# Editing a nanobody against a bacterial GST N-terminal domain protein

The starting design is a 122-residue nanobody (VHH) modelled against the helices and loops of a GST N-terminal domain-containing protein from Gammaproteobacteria. All structures and binding effects here are computed, not measured.

Target sequence: MPTTENLALYHYNACPFCAMTRQALKHFKLNVEQRDIQRHRPYRQQLVKGGGRAQVPCLRIEHDNGRVEWLYESRDIIDYLRDVSRAAA

Starting nanobody: QLQLVESGGGLVQPGGSLRLSCAASGFTLHSYFMAWVRQPHGKGLEYIATIYDELNLEWYSDSVKGRFTISRDNAKNTLYLQMNSLKPEDTAMYYCAKTSSFEEGRPRIDYKGQGTQVTVSS

Predicted structure:
């Protein structure tokens, strides 16, 4: 399974930490689906139902066994993305 | 025990400059997202600049972009805000903050200091 097809970033444009997380994606040269929760209400509903709160940024991770993880905290998201970048190299 | 101590505020004329400092203890600054936030009298907190040192990521609000520069000195565990071309609207209490995310349009601040007052007037 490709390392980035299983990822989605829940965000919105005006969020400072979302902006910095998107910059980290660019730095790591990763192409991750971006789900804007302010432009598309269904994405906000997915985030709340799956992750438990409307907090951003949040990385949705679909693991090989079908388990879905909702990773909060910008620092943890960036650490995860760094590891993905290293594995894709 | 976490502690953030801001300093460097004061009275300055429009167009002037100030450099704020934030000495941190109880944690290592470079391992976290750090921010400067401000609170004008009678108003809410405004995020103005954010830094994540590990990747040299910086963010500035439109109100300060091009005039303010966030930085840190990891050896001194100290965060800085260089403020240039100051305007009366920059008058506020300035706080440094350990931060992590937004909850539906509101910043999440894990910890902030007591603040330092900046007053810009003739």
């Amino acid at each position: 399974m490709p390392t980035t097809e299983n990822l989605a970033l829940y965000h919105y444009n005006a969020c400072p930490f979302c902006a910095m997380t998107r910059q980290a994606l660019k730095h790591f040269k990763l192409n991750v689906e971006q789900r804007d929760i302010q432009r598309h209400r269904p994405y906000r509903q997915q985030l709340v139902k799956g992750g438990g709160r409307a907090q951003v940024p949040c990385l949705r991770i679909e693991h090989d066994n079908g388990r879905v993880e909702w990773l909060y905290e910008s620092r943890d998201i960036i650490d995860y993305l760094r590891d993905v970048s290293r594995a894709a190299a | 025990q976490l502690q953030l101590v801001e300093s460097g505020g004061g009275l300055v004329q429009p167009g002037g400059s100030l450099r704020l400092s934030c000495a941190a203890s109880g944690f290592t600054l470079h391992s976290y997202f750090m921010a400067w936030v401000r609170q004008p009298h009678g108003k809410g907190l405004e995020y103005i600049a954010t830094i994540y040192d590990e990747l040299n990521l910086e963010w500035y609000s439109d109100s300060v972009k091009g005039r303010f520069t966030i930085s840190r000195d990891n050896a001194k565990n100290t965060l800085y805000l260089q403020m240039n071309s100051l305007k009366p609207e920059d008058t506020a209490m300035y706080y440094c903050a350990k931060t992590s995310s937004f909850e539906e349009g509101r910043p999440r601040i894990d910890y902030k200091g007591q603040g330092t007052q900046v007053t810009v007037s003739s």

Numbering runs sequentially along each chain, without an antibody scheme. The binder's Phe33, Tyr47, Thr50, Leu57, Trp59 and Thr99 cover a hydrophobic patch around target Pro16, Phe17 and Met20. Binder Ser31, Tyr32, Tyr52 and Glu54 meet the target helix bearing Arg75, Ile78 and Arg82. In the binder's CDR3 loop, Phe102 and Glu104 form backbone-to-backbone hydrogen bonds with target Val56 and Ala54, respectively.

Each trial edits the working design, meaning the best one so far.

## Trial 1: leucine 57 to tryptophan

Binder Leu57 rests against target Met20. Computed against the starting design, tryptophan here is strongly negative for binding. The complex cannot be placed with confidence, so there are no new contacts to read. The large indole may simply not fit, and leucine stays.

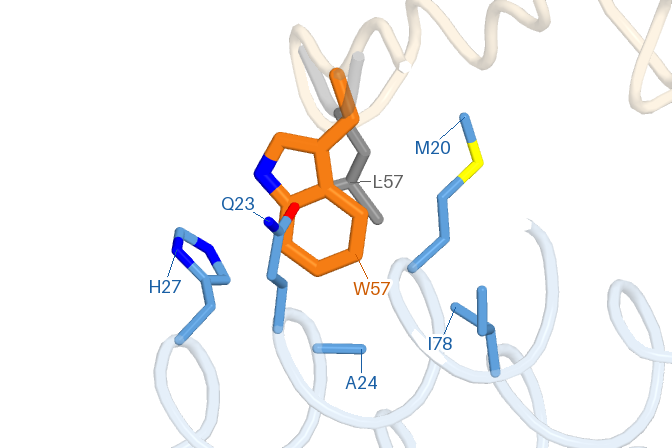
Leucine 57 to tryptophan, with the old side chain gray, the new one orange, and target residues including Met20, Gln23 and Ala24 blue. Throughout, dashed lines are the polar contacts of just the one model drawn; the text counts only contacts that most of the models share.

## Trial 2: glutamate 54 to aspartate

Binder Glu54 forms a salt bridge with target Arg82 while sitting near the like charge of Asp79. Introduced here, aspartate is a predicted improvement for binding. Both charge relationships persist, and binder Arg108 gains contact with target Gln55. The shorter side chain may hold the bridge with less loss of flexibility, though the contacts do not settle this. Asp54 is carried forward.

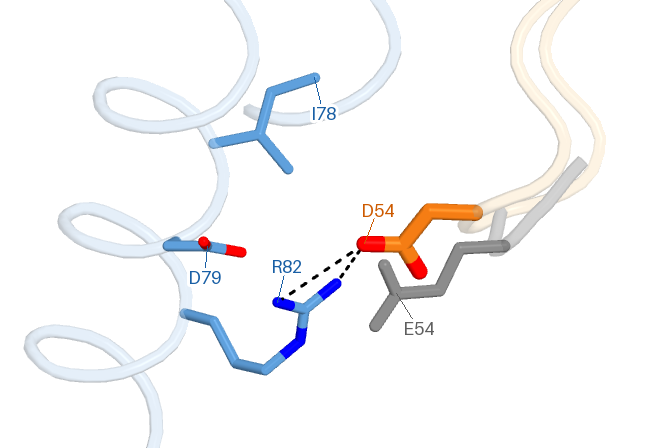
Glutamate 54 to aspartate, beside target Ile78, Asp79 and Arg82.

## Trial 3: phenylalanine 102 to methionine

In the working design, binder Phe102 touches target Tyr12, Cys15, Pro16 and Phe17, and its backbone pairs with Val56. Methionine, placed here, shifts predicted binding very favorably. It keeps all of these except the Phe17 contact. A flexible hydrophobic chain probably settles into this site more comfortably than a rigid ring. Met102 joins Asp54 in the working design.

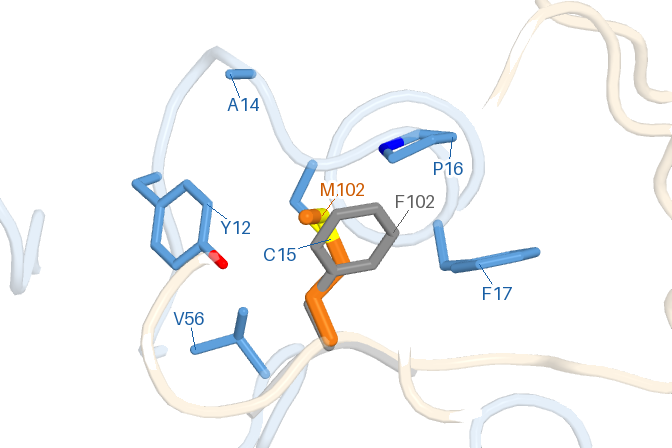
Phenylalanine 102 to methionine, among target Tyr12, Cys15, Pro16, Phe17 and Val56.

## Trial 4: methionine 102 to tryptophan

Binder Met102 lies against target Tyr12, Cys15 and Pro16. Compared with the working design, tryptophan computes as strongly negative for binding. It retains those contacts, reaches target Phe17 and adds a hydrogen bond to Tyr12, while binder Thr50 loses target Pro16. Both aromatics tried here touch Phe17 and trail methionine, suggesting that crowding outweighs the extra contact. Methionine stays.

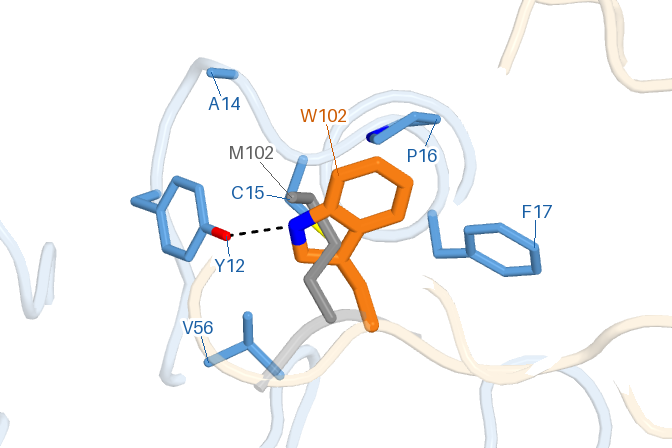
Methionine 102 to tryptophan, with target Tyr12, Cys15, Pro16 and Phe17.

## Trial 5: threonine 99 to valine

Binder Thr99 contacts target Phe17. In this binder, valine is a large predicted setback. It still touches Phe17, but binder Thr50 loses target Pro16 and Phe17, and binder Phe33 loses target Ile78. Since valine nearly matches threonine in shape, the hydroxyl may help position the surrounding binder surface. Threonine is kept.

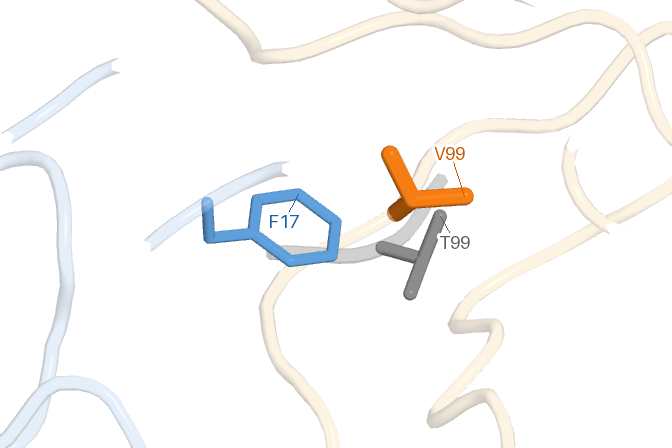
Threonine 99 to valine, next to target Phe17.

## Trial 6: serine 100 to valine

Binder Ser100 makes a backbone hydrogen bond to target Ser74. Valine, placed in the working design, shifts modelled binding sharply for the worse. The bond survives and valine presses against target Glu73, but binder Glu104 loses its backbone pairing with target Ala54, and binder Thr50 leaves target Pro16. A branched, nonpolar group beside a carboxylate may distort the loop. Serine stays.

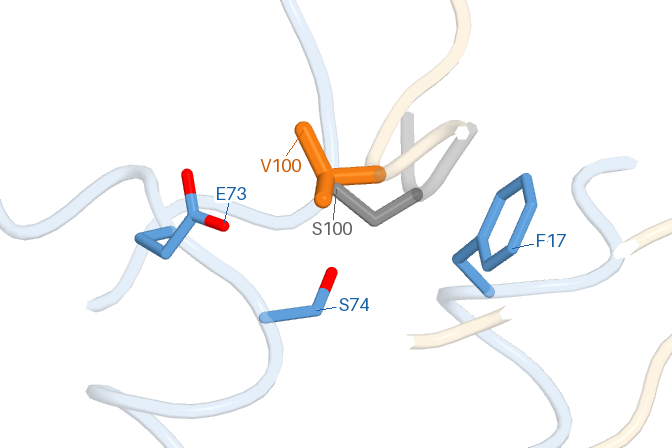
Serine 100 to valine, near target Phe17, Glu73 and Ser74.

## Trial 7: leucine 57 to isoleucine

Binder Leu57 now touches target Met20 and Gln23. Computed against the working design, isoleucine is negative for binding. It keeps both contacts and adds target Ala24, but the backbone of binder Glu58 loses its hydrogen bond to target Gln23. Branching closer to the main chain plausibly disturbs that neighboring bond, and the edit is dropped.

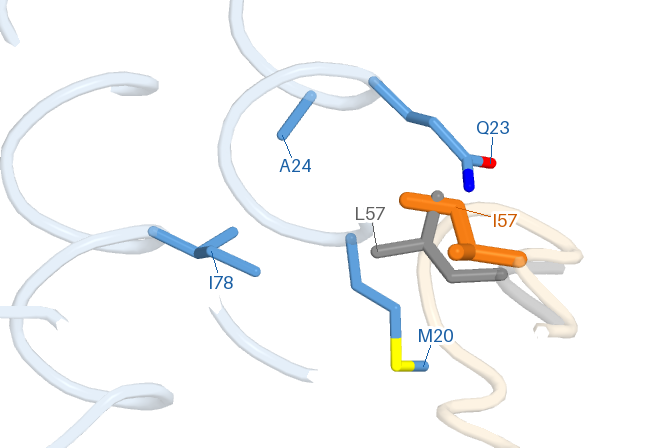
Leucine 57 to isoleucine, beside target Met20, Gln23 and Ala24.

## Trial 8: serine 101 to aspartate

Binder Ser101 sits against target Gln55 and hydrogen-bonds to it. Introduced here, aspartate is a major setback for predicted binding. It touches target Phe17, Gln55 and Glu73 and hydrogen-bonds to Ser74, while binder Arg108 gains a salt bridge to that same Glu73. However, the Gln55 bond goes, as do contacts from binder Tyr32, Phe33 and Tyr47. These losses and repulsion between the new acid and target Glu73 probably outweigh the gains. Serine remains.

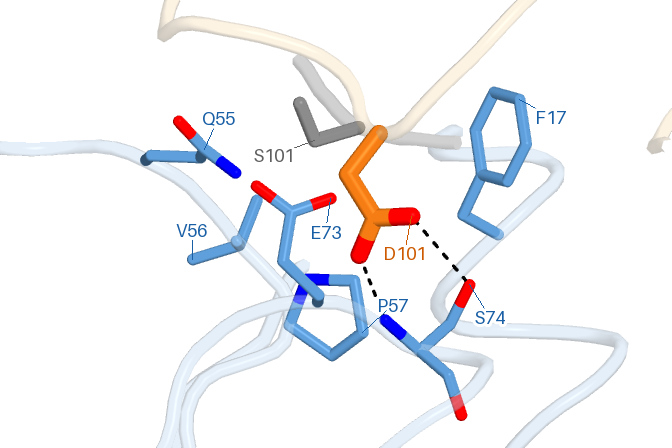
Serine 101 to aspartate, among target Phe17, Gln55, Glu73 and Ser74.

## Trial 9: methionine 102 to threonine

Binder Met102 occupies the site formed by target Tyr12, Cys15 and Pro16. Threonine in its place shifts expected binding very unfavorably. It only grazes target Gln55 and Val56, giving up both the hydrophobic contacts and this position's backbone pairing. Binder Ser101 picks up a bond to the target Val56 backbone, but binder Phe33, Tyr47 and Thr50 lose contacts. Threonine seems too short and polar for the site, so methionine stays.

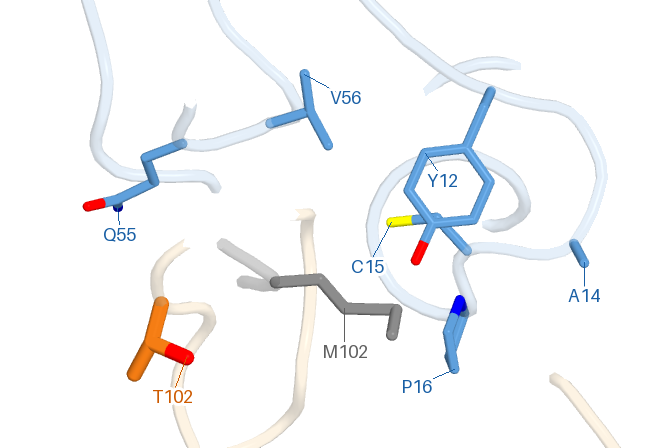
Methionine 102 to threonine, with target Tyr12, Cys15, Pro16, Gln55 and Val56.

## Trial 10: methionine 102 to isoleucine

Binder Met102 combines contact with target Tyr12, Cys15 and Pro16 with a backbone bond to Val56. Against the working design, isoleucine computes as about flat for binding. It reproduces all of those interactions, suggesting that the site suits a medium-sized, nonaromatic hydrophobe and has no special need for sulfur. The working design keeps methionine.

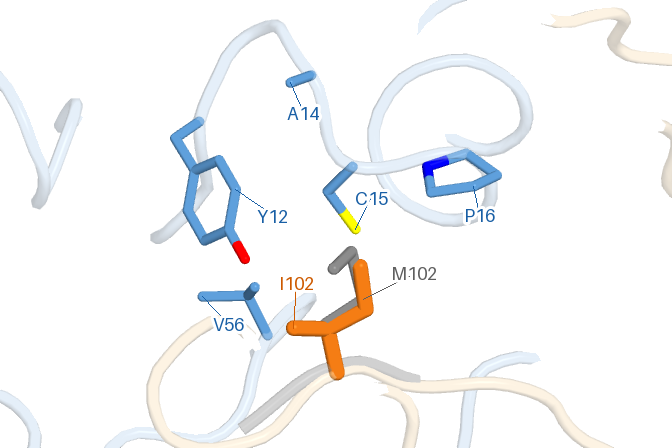
Methionine 102 to isoleucine, among target Tyr12, Cys15, Pro16 and Val56.

## Trial 11: tyrosine 32 to aspartate

Binder Tyr32 lies against target Arg75. Introduced into this binder, aspartate is a predicted setback. It forms a salt bridge with Arg75, and binder Arg108 is no longer near the like charge of target Arg53, but binder Phe33 loses target Ile78. A charge pair must pay for shedding water, so it may be worth less here than the ring's broad contact. Tyrosine is retained.

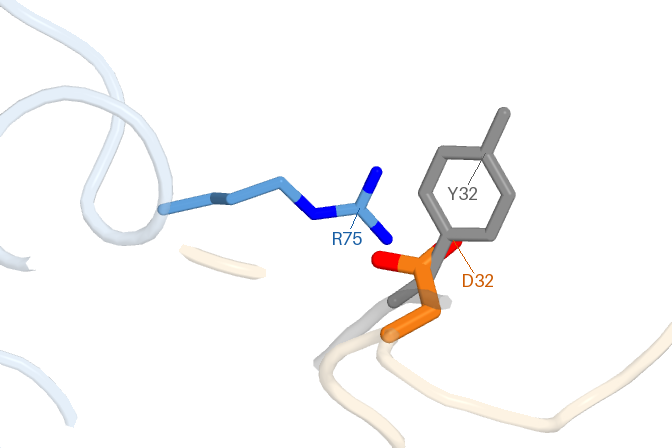
Tyrosine 32 to aspartate, next to target Arg75.

## Trial 12: serine 101 to glutamine

Binder Ser101 has target Gln55 as its hydrogen-bond partner. Glutamine, placed in the working design, shifts predicted binding unfavorably. It keeps that partner and adds bonds to target Ser74 and the Pro57 backbone, while binder Ser100 gains one to target Glu73. The contacts do not explain the decline, although fitting in a longer chain could carry a cost. Serine stays.

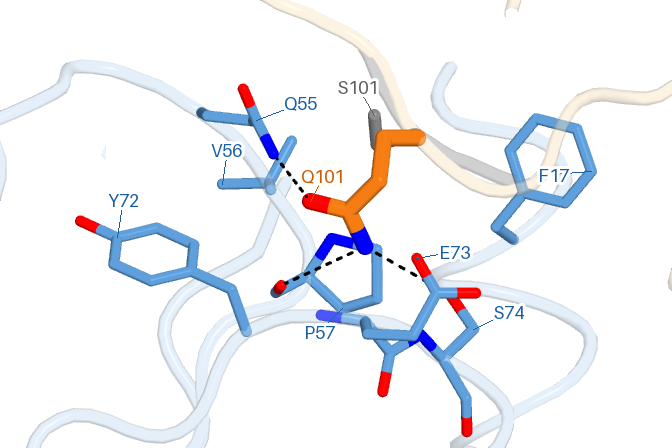
Serine 101 to glutamine, near target Gln55, Pro57, Glu73 and Ser74.

## Trial 13: phenylalanine 33 to methionine

Binder Phe33 spans target Phe17, Met20, Ser74, Arg75 and Ile78. Computed against the working design, methionine is roughly flat for binding. It holds Phe17, Ser74 and Arg75 but releases the others, and binder Thr50 loses target Met20. Hydrophobic cover over the remaining area may be enough without a ring. With no clear gain, phenylalanine stays.

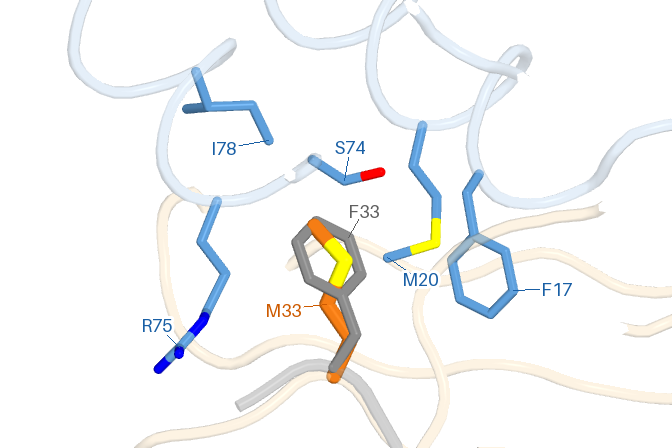
Phenylalanine 33 to methionine, among target Phe17, Met20, Ser74, Arg75 and Ile78.

## Trial 14: threonine 99 to tyrosine

Binder Thr99 sits against the ring of target Phe17. Introduced here, tyrosine is a large setback for modelled binding. It still touches Phe17, but the pose shifts: binder Ser31 and Tyr32 lose target Arg75, and binder Phe33 loses target Ile78. New contacts from binder Leu57 and Pro107 apparently fail to compensate. The added bulk probably levers the nanobody away from that helix. Threonine is kept.

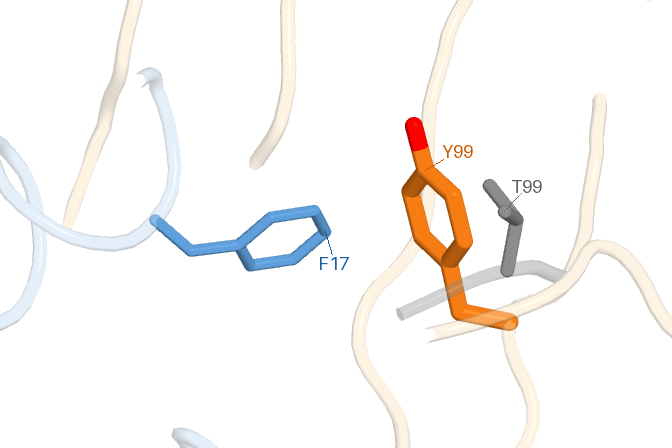
Threonine 99 to tyrosine beside target Phe17, with the old binder laid onto the new pose.

## Trial 15: leucine 55 to glutamine

Binder Leu55 touches target Ala24, His27 and Phe28. Glutamine in its place leaves predicted binding about where it was. It loses Ala24, keeps His27 and Phe28, and adds a backbone hydrogen bond to His27. Binder Leu57 takes up target Ala24, while binder Phe33 loses target Ile78. The gains and losses seem to cancel, and leucine remains.

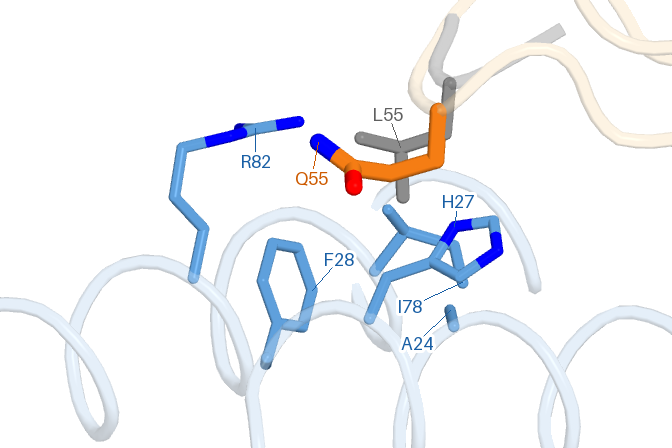
Leucine 55 to glutamine, with target Ala24, His27 and Phe28.

## Trial 16: tyrosine 52 to asparagine

Binder Tyr52 leans on target Arg75 and Ile78. Compared with the working design, asparagine computes as strongly negative for binding. It touches target Met20 instead. Binder Asp54 switches its salt bridge from target Arg82 to Arg75, and binder Tyr32 loses contact with that Arg75. The ring likely both covers this helix and keeps its neighbors arranged along it. Tyrosine stays.

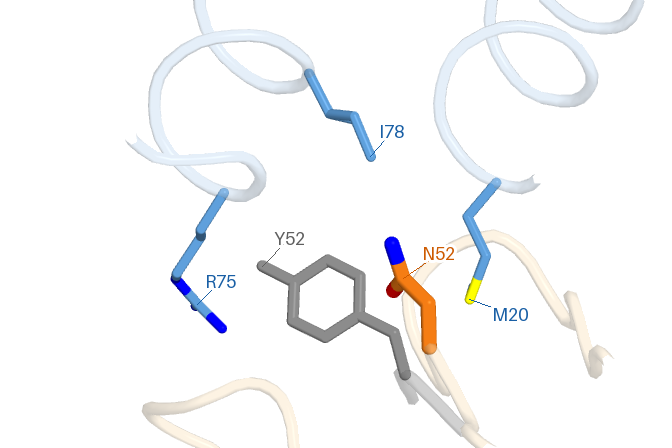
Tyrosine 52 to asparagine, near target Met20, Arg75 and Ile78.

## Trial 17: glutamate 58 to threonine

Binder Glu58 hydrogen-bonds to target Gln23 through its backbone. Introduced into this binder, threonine is predicted to be a neutral change. The same bond forms, presumably because a main-chain interaction depends little on which of these side chains is attached. Glutamate is retained.

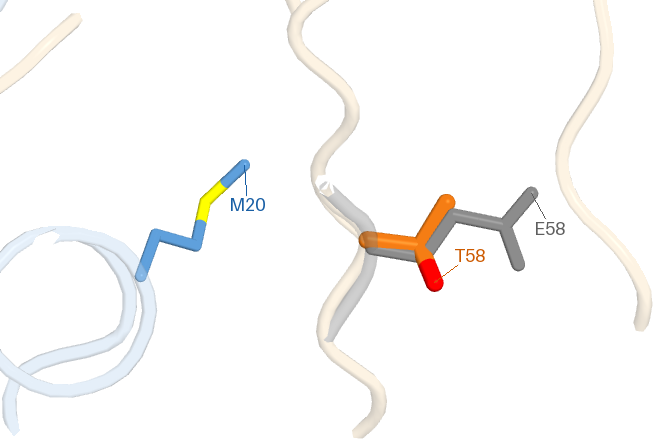
Glutamate 58 to threonine, shown with target Met20.

## Trial 18: serine 101 to methionine

Binder Ser101 both touches and hydrogen-bonds to target Gln55. Methionine, placed in the working design, shifts expected binding sharply for the worse. It keeps the touch but loses the bond, although binder Ser100 gains one to target Glu73. Together with aspartate and glutamine, this suggests that both small size and the Gln55 bond matter: glutamine, which kept the bond, suffered least. Serine stays.

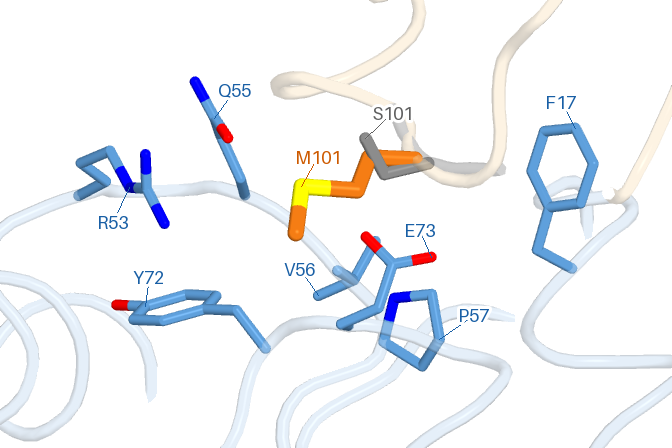
Serine 101 to methionine, among target Phe17, Gln55, Pro57 and Glu73.

## Trial 19: phenylalanine 33 to glutamate

Binder Phe33 links target Phe17 and Met20 with Ser74, Arg75 and Ile78. Computed against the working design, glutamate is strongly negative for binding. It hydrogen-bonds to target Ser74 and the Arg75 backbone but abandons Met20 and Ile78. Binder Ser100 and Arg108 gain polar contacts with target Glu73, while binder Glu104 loses its pairing with target Ala54. Methionine gave up the same hydrophobic contacts with little effect, so the likelier problem is burying a charge beside target Phe17. Phenylalanine is kept.

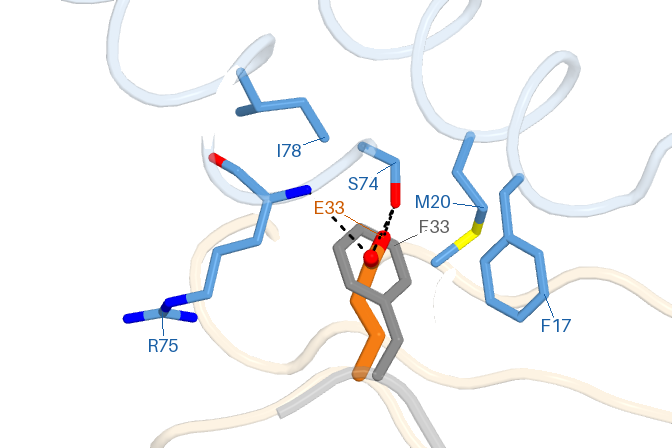
Phenylalanine 33 to glutamate, with target Phe17, Met20, Ser74, Arg75 and Ile78.

## The resulting design

The best design overall carries glutamate 54 to aspartate and phenylalanine 102 to methionine. Its predicted binding is far better than that of the start, and its interface is modelled with confidence.

Final nanobody: QLQLVESGGGLVQPGGSLRLSCAASGFTLHSYFMAWVRQPHGKGLEYIATIYDDLNLEWYSDSVKGRFTISRDNAKNTLYLQMNSLKPEDTAMYYCAKTSSMEEGRPRIDYKGQGTQVTVSS

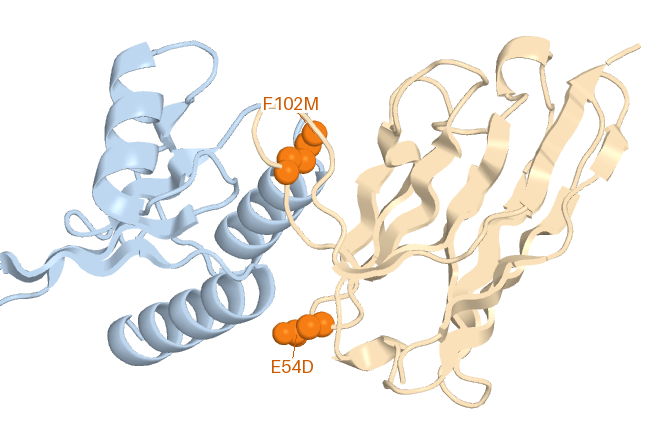
The whole final complex, with the target pale blue, the binder pale orange, and the changed side chains, Asp54 and Met102, as orange spheres.

## What this target wants from a binder

The predictions favor well-fitted hydrophobic cover over target Tyr12, Cys15, Pro16, Phe17 and Met20. At binder position 102, that means methionine or isoleucine, with the backbone paired to target Val56. Position 33 accepts phenylalanine or methionine, and position 57 does best with leucine among the residues tried.

In CDR3, the models prefer the small hydroxyl-bearing Thr99, Ser100 and Ser101. Along the target helix from Arg75 to Arg82, they favor tyrosines at binder positions 32 and 52 and a short acid at 54 facing target Arg82. Binder positions 55 and 58 look more forgiving, though each was tested with only one substitute.

The predictions argue against aromatics or threonine at 102, extra bulk at 57, 99 or 101, valine at 99 or 100, a small polar replacement at 52, and acids at 32, 33 or 101. Several edits add hydrogen bonds or salt bridges yet weaken predicted binding, so weigh any new contact against what it displaces elsewhere in the interface.